The residue that stands out at this site is an arginine, the very last one in the target chain. It carries a positive charge and a long side chain, and the antibody has to deal with both. The target is a TonB C-terminal domain-containing protein from Myxococcia; TonB proteins are best known for passing energy from the inner membrane to transporters in the outer membrane. The binder is an antibody Fv, made of a VH and a VL chain. Both the structures and the effects described here came out of a structure prediction model and its interface score, and no experiment has confirmed any of them.

Target sequence: MTPPVLVAGPPLEYTQQALDREVEGVMVVECMVAVDGTVHACRVLKSLPFMDRTVVENLEHRRYKPATLGGKSLDVQYTFTIRLKIPR

Starting antibody, VH then VL: VH: EVQLVESGGGVVQPGGSLRLSCAASGFTFSKYTMSWIRQAPGKGLEWVSGISRKGLITYYRDSVKGRFTISRDNSRKTLYLQMNSLRAEDTAVYYCARYKEGKRPGGGLDYWGQGTTVTVSS VL: DIVMTQTPLSLPVTPGEPASISCRSNQDLQDNDGEYDLEWYLQKPGQSPRLLIYKASTRFSGVPDRFSGSGAGTDFTLRISRVEAEDVGVYYCMQDFDTPDTFGQGTKVDIK

Modelled complex:
Amino acid sequence: MTPPVLVAGPPLEYTQQALDREVEGVMVVECMVAVDGTVHACRVLKSLPFMDRTVVENLEHRRYKPATLGGKSLDVQYTFTIRLKIPR
Amino acid sequence: EVQLVESGGGVVQPGGSLRLSCAASGFTFSKYTMSWIRQAPGKGLEWVSGISRKGLITYYRDSVKGRFTISRDNSRKTLYLQMNSLRAEDTAVYYCARYKEGKRPGGGLDYWGQGTTVTVSS
Amino acid sequence: DIVMTQTPLSLPVTPGEPASISCRSNQDLQDNDGEYDLEWYLQKPGQSPRLLIYKASTRFSGVPDRFSGSGAGTDFTLRISRVEAEDVGVYYCMQDFDTPDTFGQGTKVDIK
Repeated sequence: MTPPVLVAGPPLEYTQQALDREVEGVMVVECMVAVDGTVHACRVLKSLPFMDRTVVENLEHRRYKPATLGGKSLDVQYTFTIRLKIPR
Repeated sequence: EVQLVESGGGVVQPGGSLRLSCAASGFTFSKYTMSWIRQAPGKGLEWVSGISRKGLITYYRDSVKGRFTISRDNSRKTLYLQMNSLRAEDTAVYYCARYKEGKRPGGGLDYWGQGTTVTVSS
Repeated sequence: DIVMTQTPLSLPVTPGEPASISCRSNQDLQDNDGEYDLEWYLQKPGQSPRLLIYKASTRFSGVPDRFSGSGAGTDFTLRISRVEAEDVGVYYCMQDFDTPDTFGQGTKVDIK
């Protein structure tokens, strides 16, 4: 089974609140990646202050090459690990 | 014009201490994450330490952790490196550098100072 | 720590000819946006390092277009399309993907 591969998406930007608090860490978000390459039905499994909505919206605007099994595309529940570092 | 000017280098015995300063001008200092990078004579570049824009987060390479303290004073536009328990292996030119600004991580070190020399010898 | 390995370590060049420097990391450098946190620097003799390329392929302001960066994952290349005498110095790759930031060993580019 091949995993989804990122094709396109908006840049992930910090909220002003997260910047002001210098928030860093790892977020874990679980979403469906559909056969059409869209991302939906996201749930935040590990949160960071002031970033949840922004990260979910970012992921939901991404486009992926979908997961395949035996060469056929399928919907998959995929876990995104988002490393958030203060912009430099 | 962006400028970073290091000072405070010198000759010191093993176990001694030095405080390096980096005076910043020509940009809004408080908007930039900063680092110290060093280069031993005839050797390559080695990242030493970094500090977030407000100083709430500090980062160190393992070999200096517990001995070196990075800090900043945004009102004075100055970056510092307090170096304690110095060893011969700390002998290097120390550069102050700033990270490229952005709302996303990455982008590298866009401006560097001229460096200040630290020599640790018996 | 992410280990950055440069090849070659010494690169004698003839002016007007192309040159390439390879940088390999022991971990994937892809960020959240699908870009790579890999930079290239030049340290000319007697000078401080200067940023050439960031995000693997973006030229920094004022860098001549004969310099280009490429690569993905763990394998990255700096290319000089036509080397000039002023390009002499030591080239370093650096990752700022994970702490500590780490440099390659350097590639000394010199005229034959």

Numbering runs sequentially along each chain shown, so it won't match the usual antibody schemes.

In the starting model, that arginine, target Arg88, sat among VH Thr33, VH Tyr99 and VL Asp101, the last of which formed a salt bridge with it. The second VH loop (CDR-H2) lay along target Glu22 and Glu24. VL Asn32 and Asp33 covered target Leu12, while VL Asp96 and Phe97 hydrogen-bonded to target Lys85 through their backbones.

### VH Arg53Lys + VH Gly55Tyr

Both mutations fell in CDR-H2. Arg53 made a backbone hydrogen bond to target Glu22, and Gly55 came close to the same glutamate without a firm contact.

Model says this double mutant weakened the interface with the target, so the parent sequence stayed as it was. Neither new side chain was placed with any confidence. Lysine keeps arginine's positive charge, while tyrosine is far larger than glycine, so bulk at 55 may have been the trouble, but the pair can't settle that.

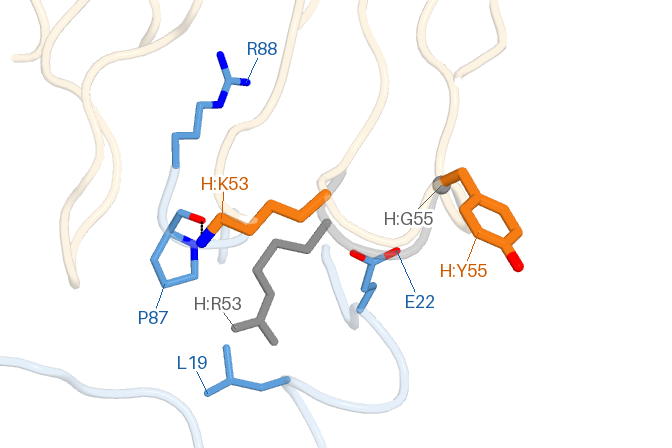
Close-up of VH Arg53Lys + VH Gly55Tyr, with the old side chains gray, the new ones orange, and target Leu19, Glu22, Pro87 and Arg88 in blue. Throughout, dashed lines are the polar contacts of just the one model drawn; the description keeps to bonds found in a majority of the models.

### VH Lys54Ser + VH Arg104Tyr

Lys54, in CDR-H2, reached the backbone of target Asp20 with its side chain, and it also packed against target Glu22 and hydrogen-bonded to it through its own backbone. Arg104, in CDR-H3, packed against target Pro11.

Probably, this pair left the binder holding the target less tightly, going by the prediction, and neither mutation was kept. Again the model had no trustworthy placement for the new side chains. Both swaps removed a positive charge near acidic target residues, which may have hurt, though the two effects can't be separated.

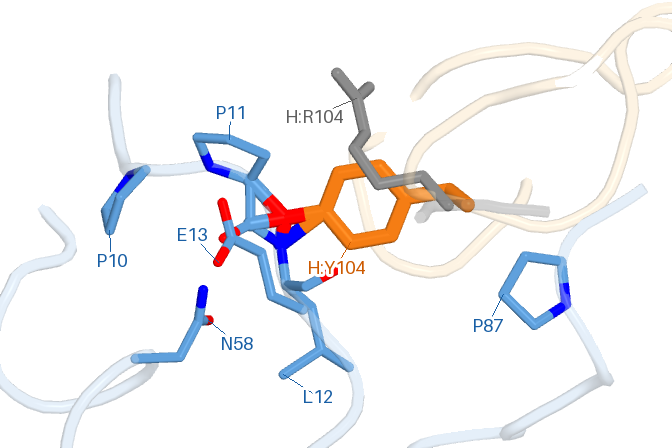
Close-up of VH Arg104Tyr, with target Pro10, Pro11, Leu12, Glu13, Asn58 and Pro87 drawn.

### VH Ser52Gly

Ser52, at the start of CDR-H2, hydrogen-bonded to target Glu22. The mutation removed its side chain altogether.

Upon Ser52Gly, the complex with the target was predicted to form far more readily, and this mutant became the new parent sequence. Gly52 itself only came near target Glu22 and Ile86. Its neighbors changed more: Gly55 and Ile57 gained backbone hydrogen bonds to Glu22, and Leu56 packed on target Arg21. Lys54 lost its bond to the Asp20 backbone, and VL Phe97 no longer packed on target Arg83. A likely reason is that the smaller residue let the loop settle better against Glu22.

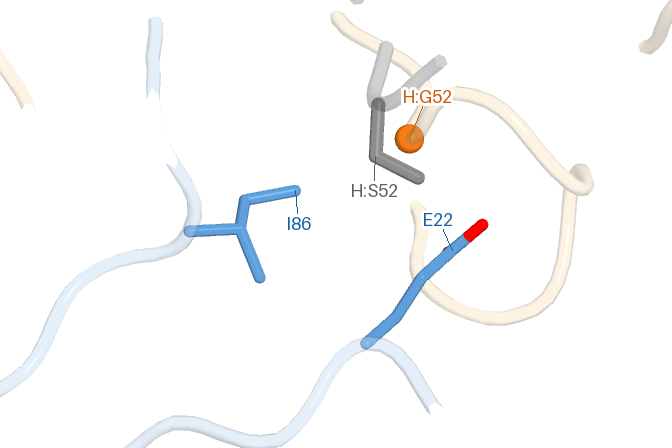
Close-up of VH Ser52Gly, with target Glu22 and Ile86 drawn.

### VH Thr33Ser + VH Gly52Ser

Thr33, in CDR-H1, hydrogen-bonded to the backbone of target Pro87 and packed on target Arg88. Gly52 was the residue just brought in, and this mutant put the serine back while trimming Thr33 by one methyl group.

Model says the pair weakened the interface with the target, and the parent sequence kept Thr33 and Gly52. Ser33 held on to both of Thr33's contacts. Ser52 regained its hydrogen bond to Glu22, but the backbone bonds from Gly55 and Ile57 disappeared, as did Leu56's packing on Arg21. That mirrors the previous single mutant, so the returning serine probably accounts for at least part of the loss; the share due to Ser33 is unknown.

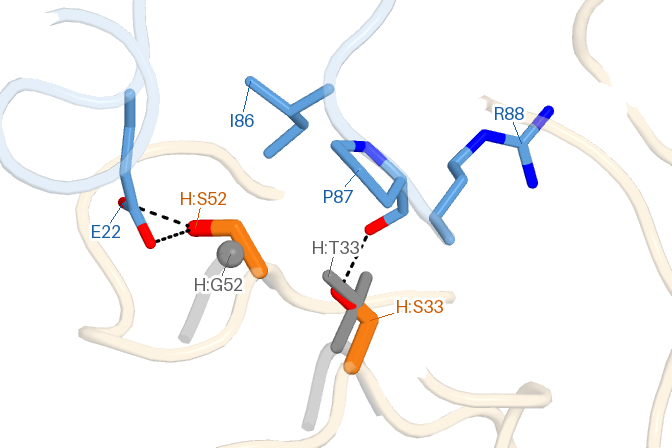
Close-up of VH Thr33Ser + VH Gly52Ser, with target Glu22, Ile86, Pro87 and Arg88 drawn.

### VH Arg53Met + VL Phe97Glu

VH Arg53 still touched target Glu22 through a backbone hydrogen bond. VL Phe97, in CDR-L3, did the same with target Lys85.

Probably, this double mutant left the binder holding the target about as tightly, by the model's estimate, and the parent sequence was not changed. Both backbone bonds survived. Met53 also packed on target Pro87, and Glu97 formed a salt bridge with Lys85, as opposite charges would allow. Why these extra contacts brought no predicted gain isn't clear from the model.

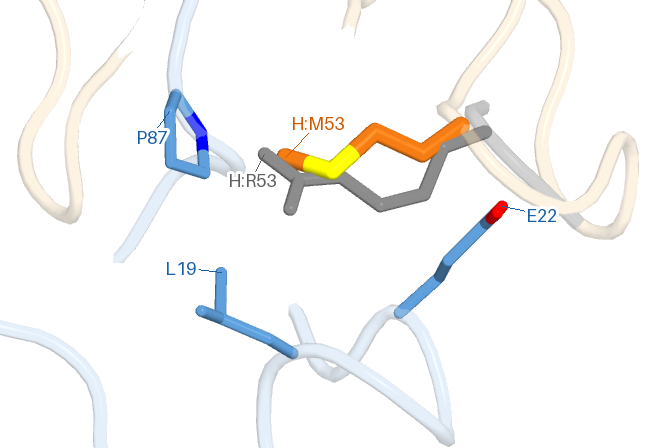
Close-up of VH Arg53Met, with target Leu19, Glu22 and Pro87 drawn.

### VH Gly106Pro

Gly106, in CDR-H3, paired with target Arg88, backbone to backbone, through a hydrogen bond.

Upon Gly106Pro, the complex with the target was predicted to form less readily, and the glycine stayed. Pro106 only skimmed Arg88. Neighboring Gly107 picked up a backbone hydrogen bond to the same arginine, and Lys103 packed on target Leu19, while Arg104 lost its packing on target Glu13. Proline's added bulk probably didn't suit this tight spot, and the replacement bond didn't make up for it.

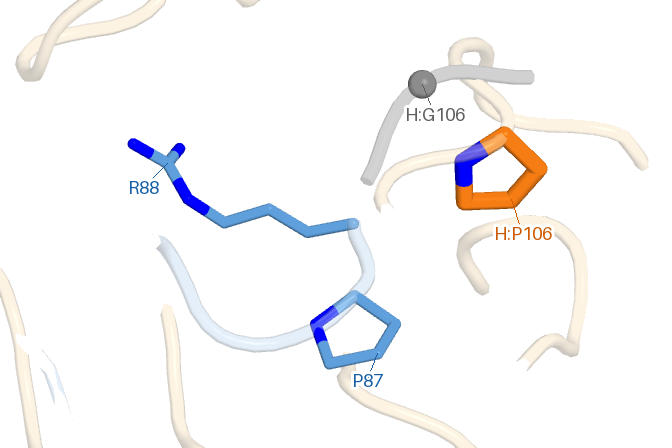
Close-up of VH Gly106Pro, with target Pro87 and Arg88 drawn.

### VH Ile57Arg

Ile57, in CDR-H2, packed on target Glu22 and Glu24 and made a backbone hydrogen bond to Glu22. It was an oily side chain facing two acids.

Model says Ile57Arg strengthened the interface with the target, and Arg57 was carried forward into the parent sequence. The old packing and backbone bond remained. The new side chain added a salt bridge with Glu24 and a hydrogen bond to the backbone of Glu22. Positive charge facing negative charge is the likely reason.

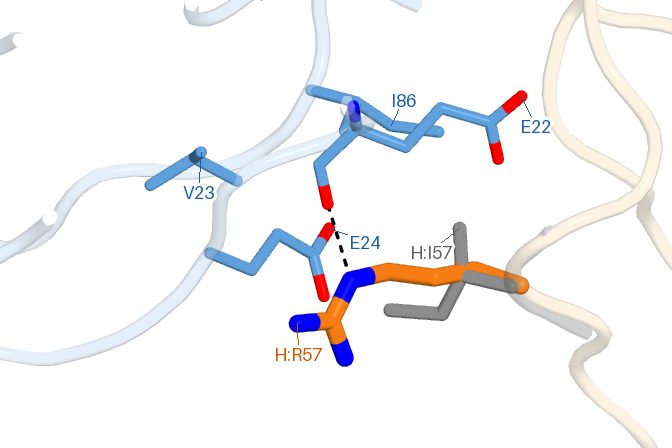
Close-up of VH Ile57Arg, with target Glu22, Val23, Glu24 and Ile86 drawn.

### VH Thr33His

Thr33 was again hydrogen-bonded to the Pro87 backbone and packed on Arg88. Histidine is larger and aromatic.

Probably, Thr33His left the binder holding the target less tightly, as modelled, so threonine remained. His33 kept the Pro87 bond and packed more widely, over target Ile86, Pro87 and Arg88. VH Arg53 and Tyr59 gained packing too, on target Leu19 and Arg88. However, Gly106 lost its backbone bond to Arg88. The bigger ring may have crowded that contact out.

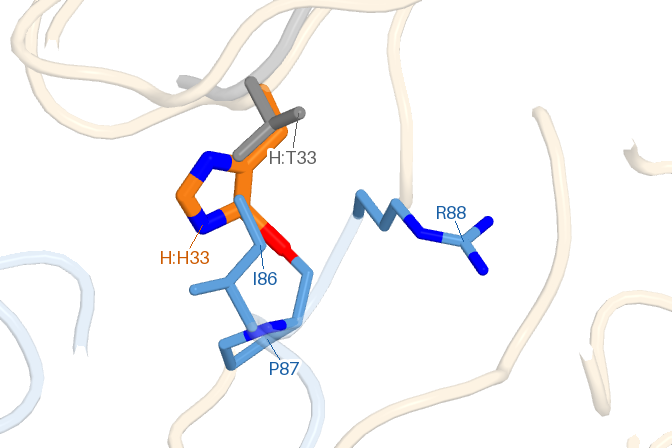
Close-up of VH Thr33His, with target Ile86, Pro87 and Arg88 drawn.

### VH Gly55Leu

Gly55 made a backbone hydrogen bond to target Glu22, one of the contacts that appeared with Gly52.

Upon Gly55Leu, the complex with the target was predicted to form less readily, and glycine was retained. The backbone bond was gone, and Leu55 had only a marginal contact with Glu22. VL Asn32 gained packing on target Ile82. An oily side chain next to a charged glutamate probably offered little in exchange for the lost bond.

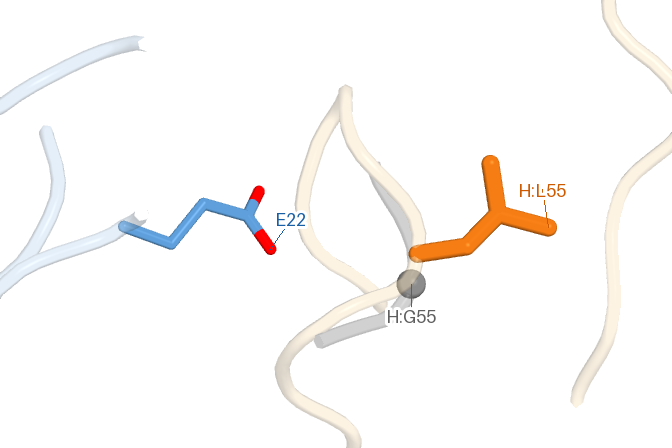
Close-up of VH Gly55Leu, with target Glu22 drawn.

### VH Gly55Glu + VH Pro105Ala

Gly55 still had its backbone bond to Glu22. Pro105, in CDR-H3, packed on target Lys85.

Model says this double mutant strengthened the interface with the target, and both mutations entered the parent sequence. Ala105 still packed on Lys85. Glu55 lost the backbone bond, just as Leu55 had. Tyr59 gained packing on Arg88 and VL Asn32 on Ile82, while Arg104 lost its contact with Glu13. These contacts don't explain the gain. An acid placed near Glu22 wouldn't be expected to help by charge, and no single mutant showed which change mattered.

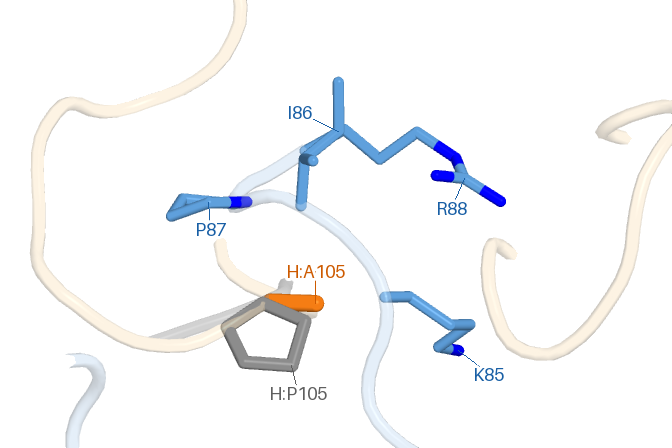
Close-up of VH Pro105Ala, with target Lys85, Ile86, Pro87 and Arg88 drawn.

### VH Leu56Phe

Leu56 packed on target Arg21 and Glu22, with a backbone hydrogen bond to Glu22.

Probably, Leu56Phe left the binder holding the target less tightly, according to the model, and leucine stayed. Phe56 reproduced every one of those contacts. The losses were next door: Lys54 no longer packed on Asp20 or Glu22, and Arg57 dropped its backbone bond to Glu22. New contacts from Arg57 to Ile86 and from VL Asp101 to Arg88 didn't compensate. The larger aromatic ring may have pushed its neighbors aside.

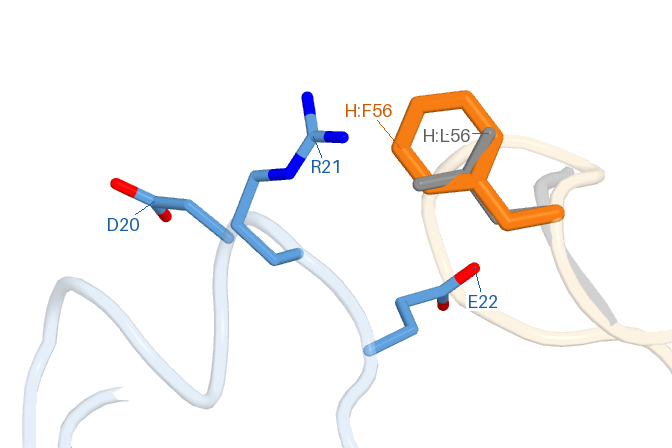
Close-up of VH Leu56Phe, with target Asp20, Arg21 and Glu22 drawn.

### VL Phe97His

Phe97 met target Lys85 only through its backbone hydrogen bond.

Upon Phe97His, the complex with the target was predicted to form about as readily, and the parent sequence kept phenylalanine. His97 made the same backbone bond. Since the side chain had no contact of its own to lose, a neutral result makes sense.

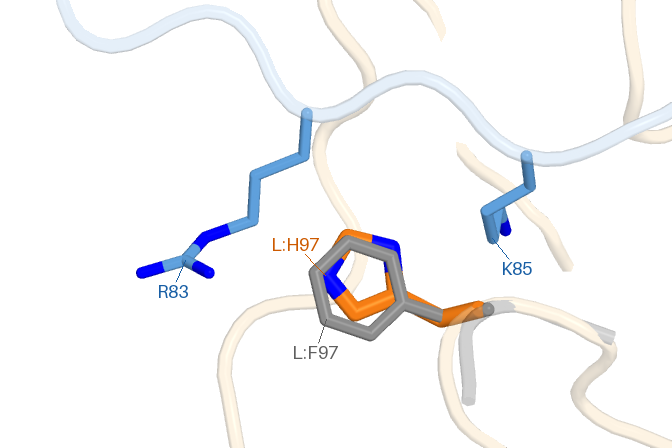
Close-up of VL Phe97His, with target Arg83 and Lys85 drawn.

### VH Gly107Ala

Gly107, in CDR-H3, sat close to target Arg88 without a solid contact.

Model says Gly107Ala left the interface with the target essentially intact, and the mutation wasn't adopted. Ala107 sat much as glycine had. Lys103 gained packing on Leu19, and Arg104 on Leu12 and Glu13, with no predicted benefit. One extra methyl group was probably too small a change to matter here.

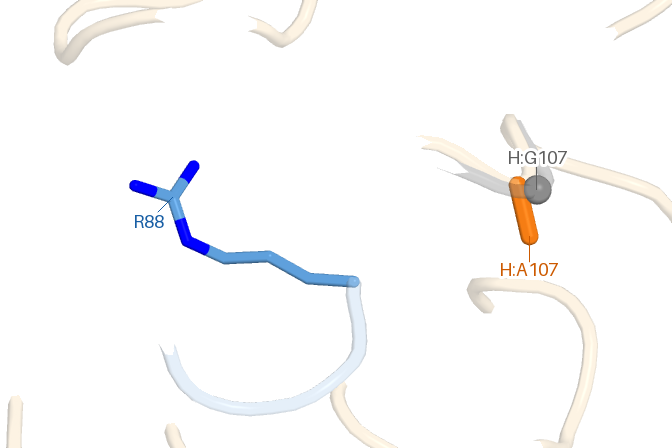
Close-up of VH Gly107Ala, with target Arg88 drawn.

### VL Asp33Asn

Asp33, in CDR-L1, packed on target Pro11 and hydrogen-bonded to the backbone of target Leu12. Asparagine is nearly the same size but has no charge.

Probably, Asp33Asn left the binder holding the target less tightly, in the model's view, so aspartate stayed. Asn33 kept both contacts and added packing on Leu12. Elsewhere, VL Asp37 lost a salt bridge with Lys85, Ala105 lost its packing on that lysine, and VL Asn32 came off Leu12. Arg104 gained a salt bridge with Glu13. Loss of the negative charge is the likeliest cause, though the contacts at 33 itself don't show it.

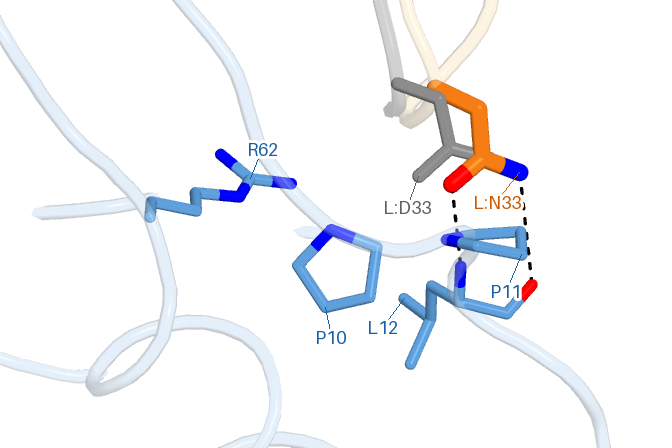
Close-up of VL Asp33Asn, with target Pro10, Pro11, Leu12 and Arg62 drawn.

### VH Tyr32His

Tyr32, in CDR-H1, had no steady contact with the target.

Upon Tyr32His, the complex with the target was predicted to form about as readily, and tyrosine was left in place. His32 had no steady contact either. Tyr59 lost its packing on Arg88, without a visible penalty. The residue was probably too far from the target to matter much.

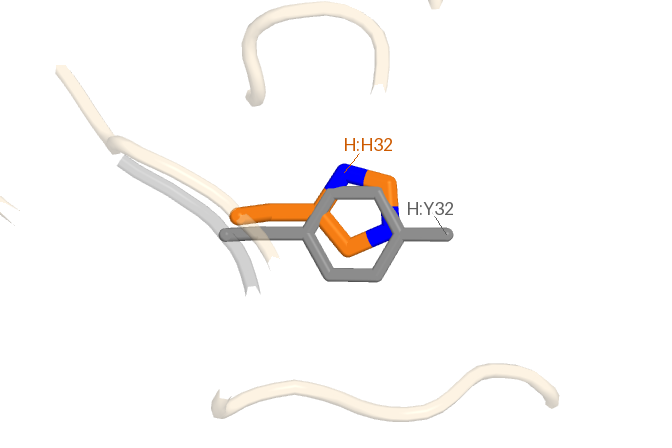
Close-up of VH Tyr32His, where no target residue is close enough to be drawn.

### VL Asp101Leu

Asp101, in CDR-L3, had bridged Arg88 in the starting model but had no steady contact in the current parent sequence.

Model says Asp101Leu weakened the interface with the target, and the mutation was dropped. Leu101 only grazed Arg88. VL Asp98 formed a salt bridge with that arginine, and VH Thr33 and Tyr99 packed on Pro87. Against that, Gly106 and VL Thr99 lost their hydrogen bonds to Arg88, and VL Asp96 lost its bond to Lys85. Swapping an acid for an oily residue near a positive charge probably worked against the binder.

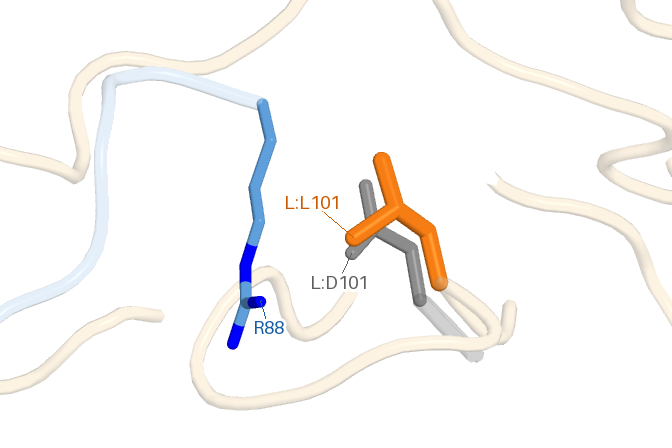
Close-up of VL Asp101Leu, with target Arg88 drawn.

### The final design

The best design overall was the parent sequence reached with VH Gly55Glu + VH Pro105Ala, which also carried VH Ser52Gly and VH Ile57Arg. It was predicted to bind far better than the starting antibody.

Final antibody, VH then VL: VH: EVQLVESGGGVVQPGGSLRLSCAASGFTFSKYTMSWIRQAPGKGLEWVSGIGRKELRTYYRDSVKGRFTISRDNSRKTLYLQMNSLRAEDTAVYYCARYKEGKRAGGGLDYWGQGTTVTVSS VL: DIVMTQTPLSLPVTPGEPASISCRSNQDLQDNDGEYDLEWYLQKPGQSPRLLIYKASTRFSGVPDRFSGSGAGTDFTLRISRVEAEDVGVYYCMQDFDTPDTFGQGTKVDIK

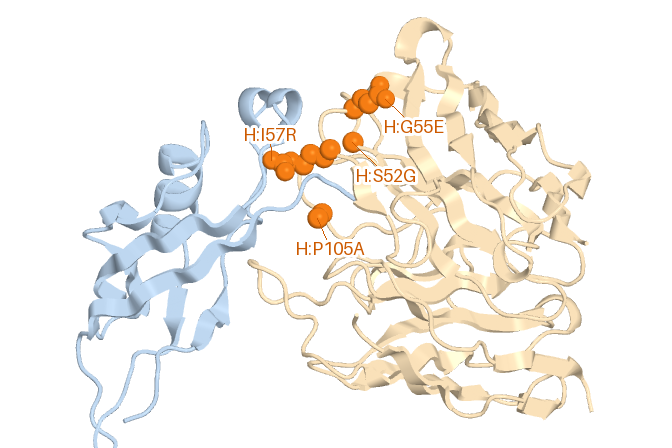
The whole final complex, with the target pale blue, the binder pale orange, and the side chains that differ from the start as orange spheres.

### What this target wants from a binder

The predictions favor a CDR-H2 that fits closely along target Glu22 and Glu24. That meant glycine at VH 52, leucine rather than phenylalanine at 56, and a positively charged arginine at 57. Lys54 looked worth keeping, although its only replacement was tested alongside another mutation. Position 55 was harder to read: leucine did worse, and glutamate was accepted only together with Ala105.

Around target Arg88, they favor threonine at VH 33, since histidine did worse and serine did worse in a pair. They also favor glycine at VH 106 and an acid at VL 101. VL Asp33 should keep its charge, beside target Pro11 and Leu12.

VH 32, VH 107 and VL 97 tolerated the changes tried, so they offer room for other goals but little expected gain in binding. What to avoid is bulk in the tight glycine and Thr33 positions, oily side chains facing the target's charged residues, and the loss of acids near its lysine and arginine. An added contact alone was a poor guide, because several mutants gained contacts and were still predicted to bind no better, or worse.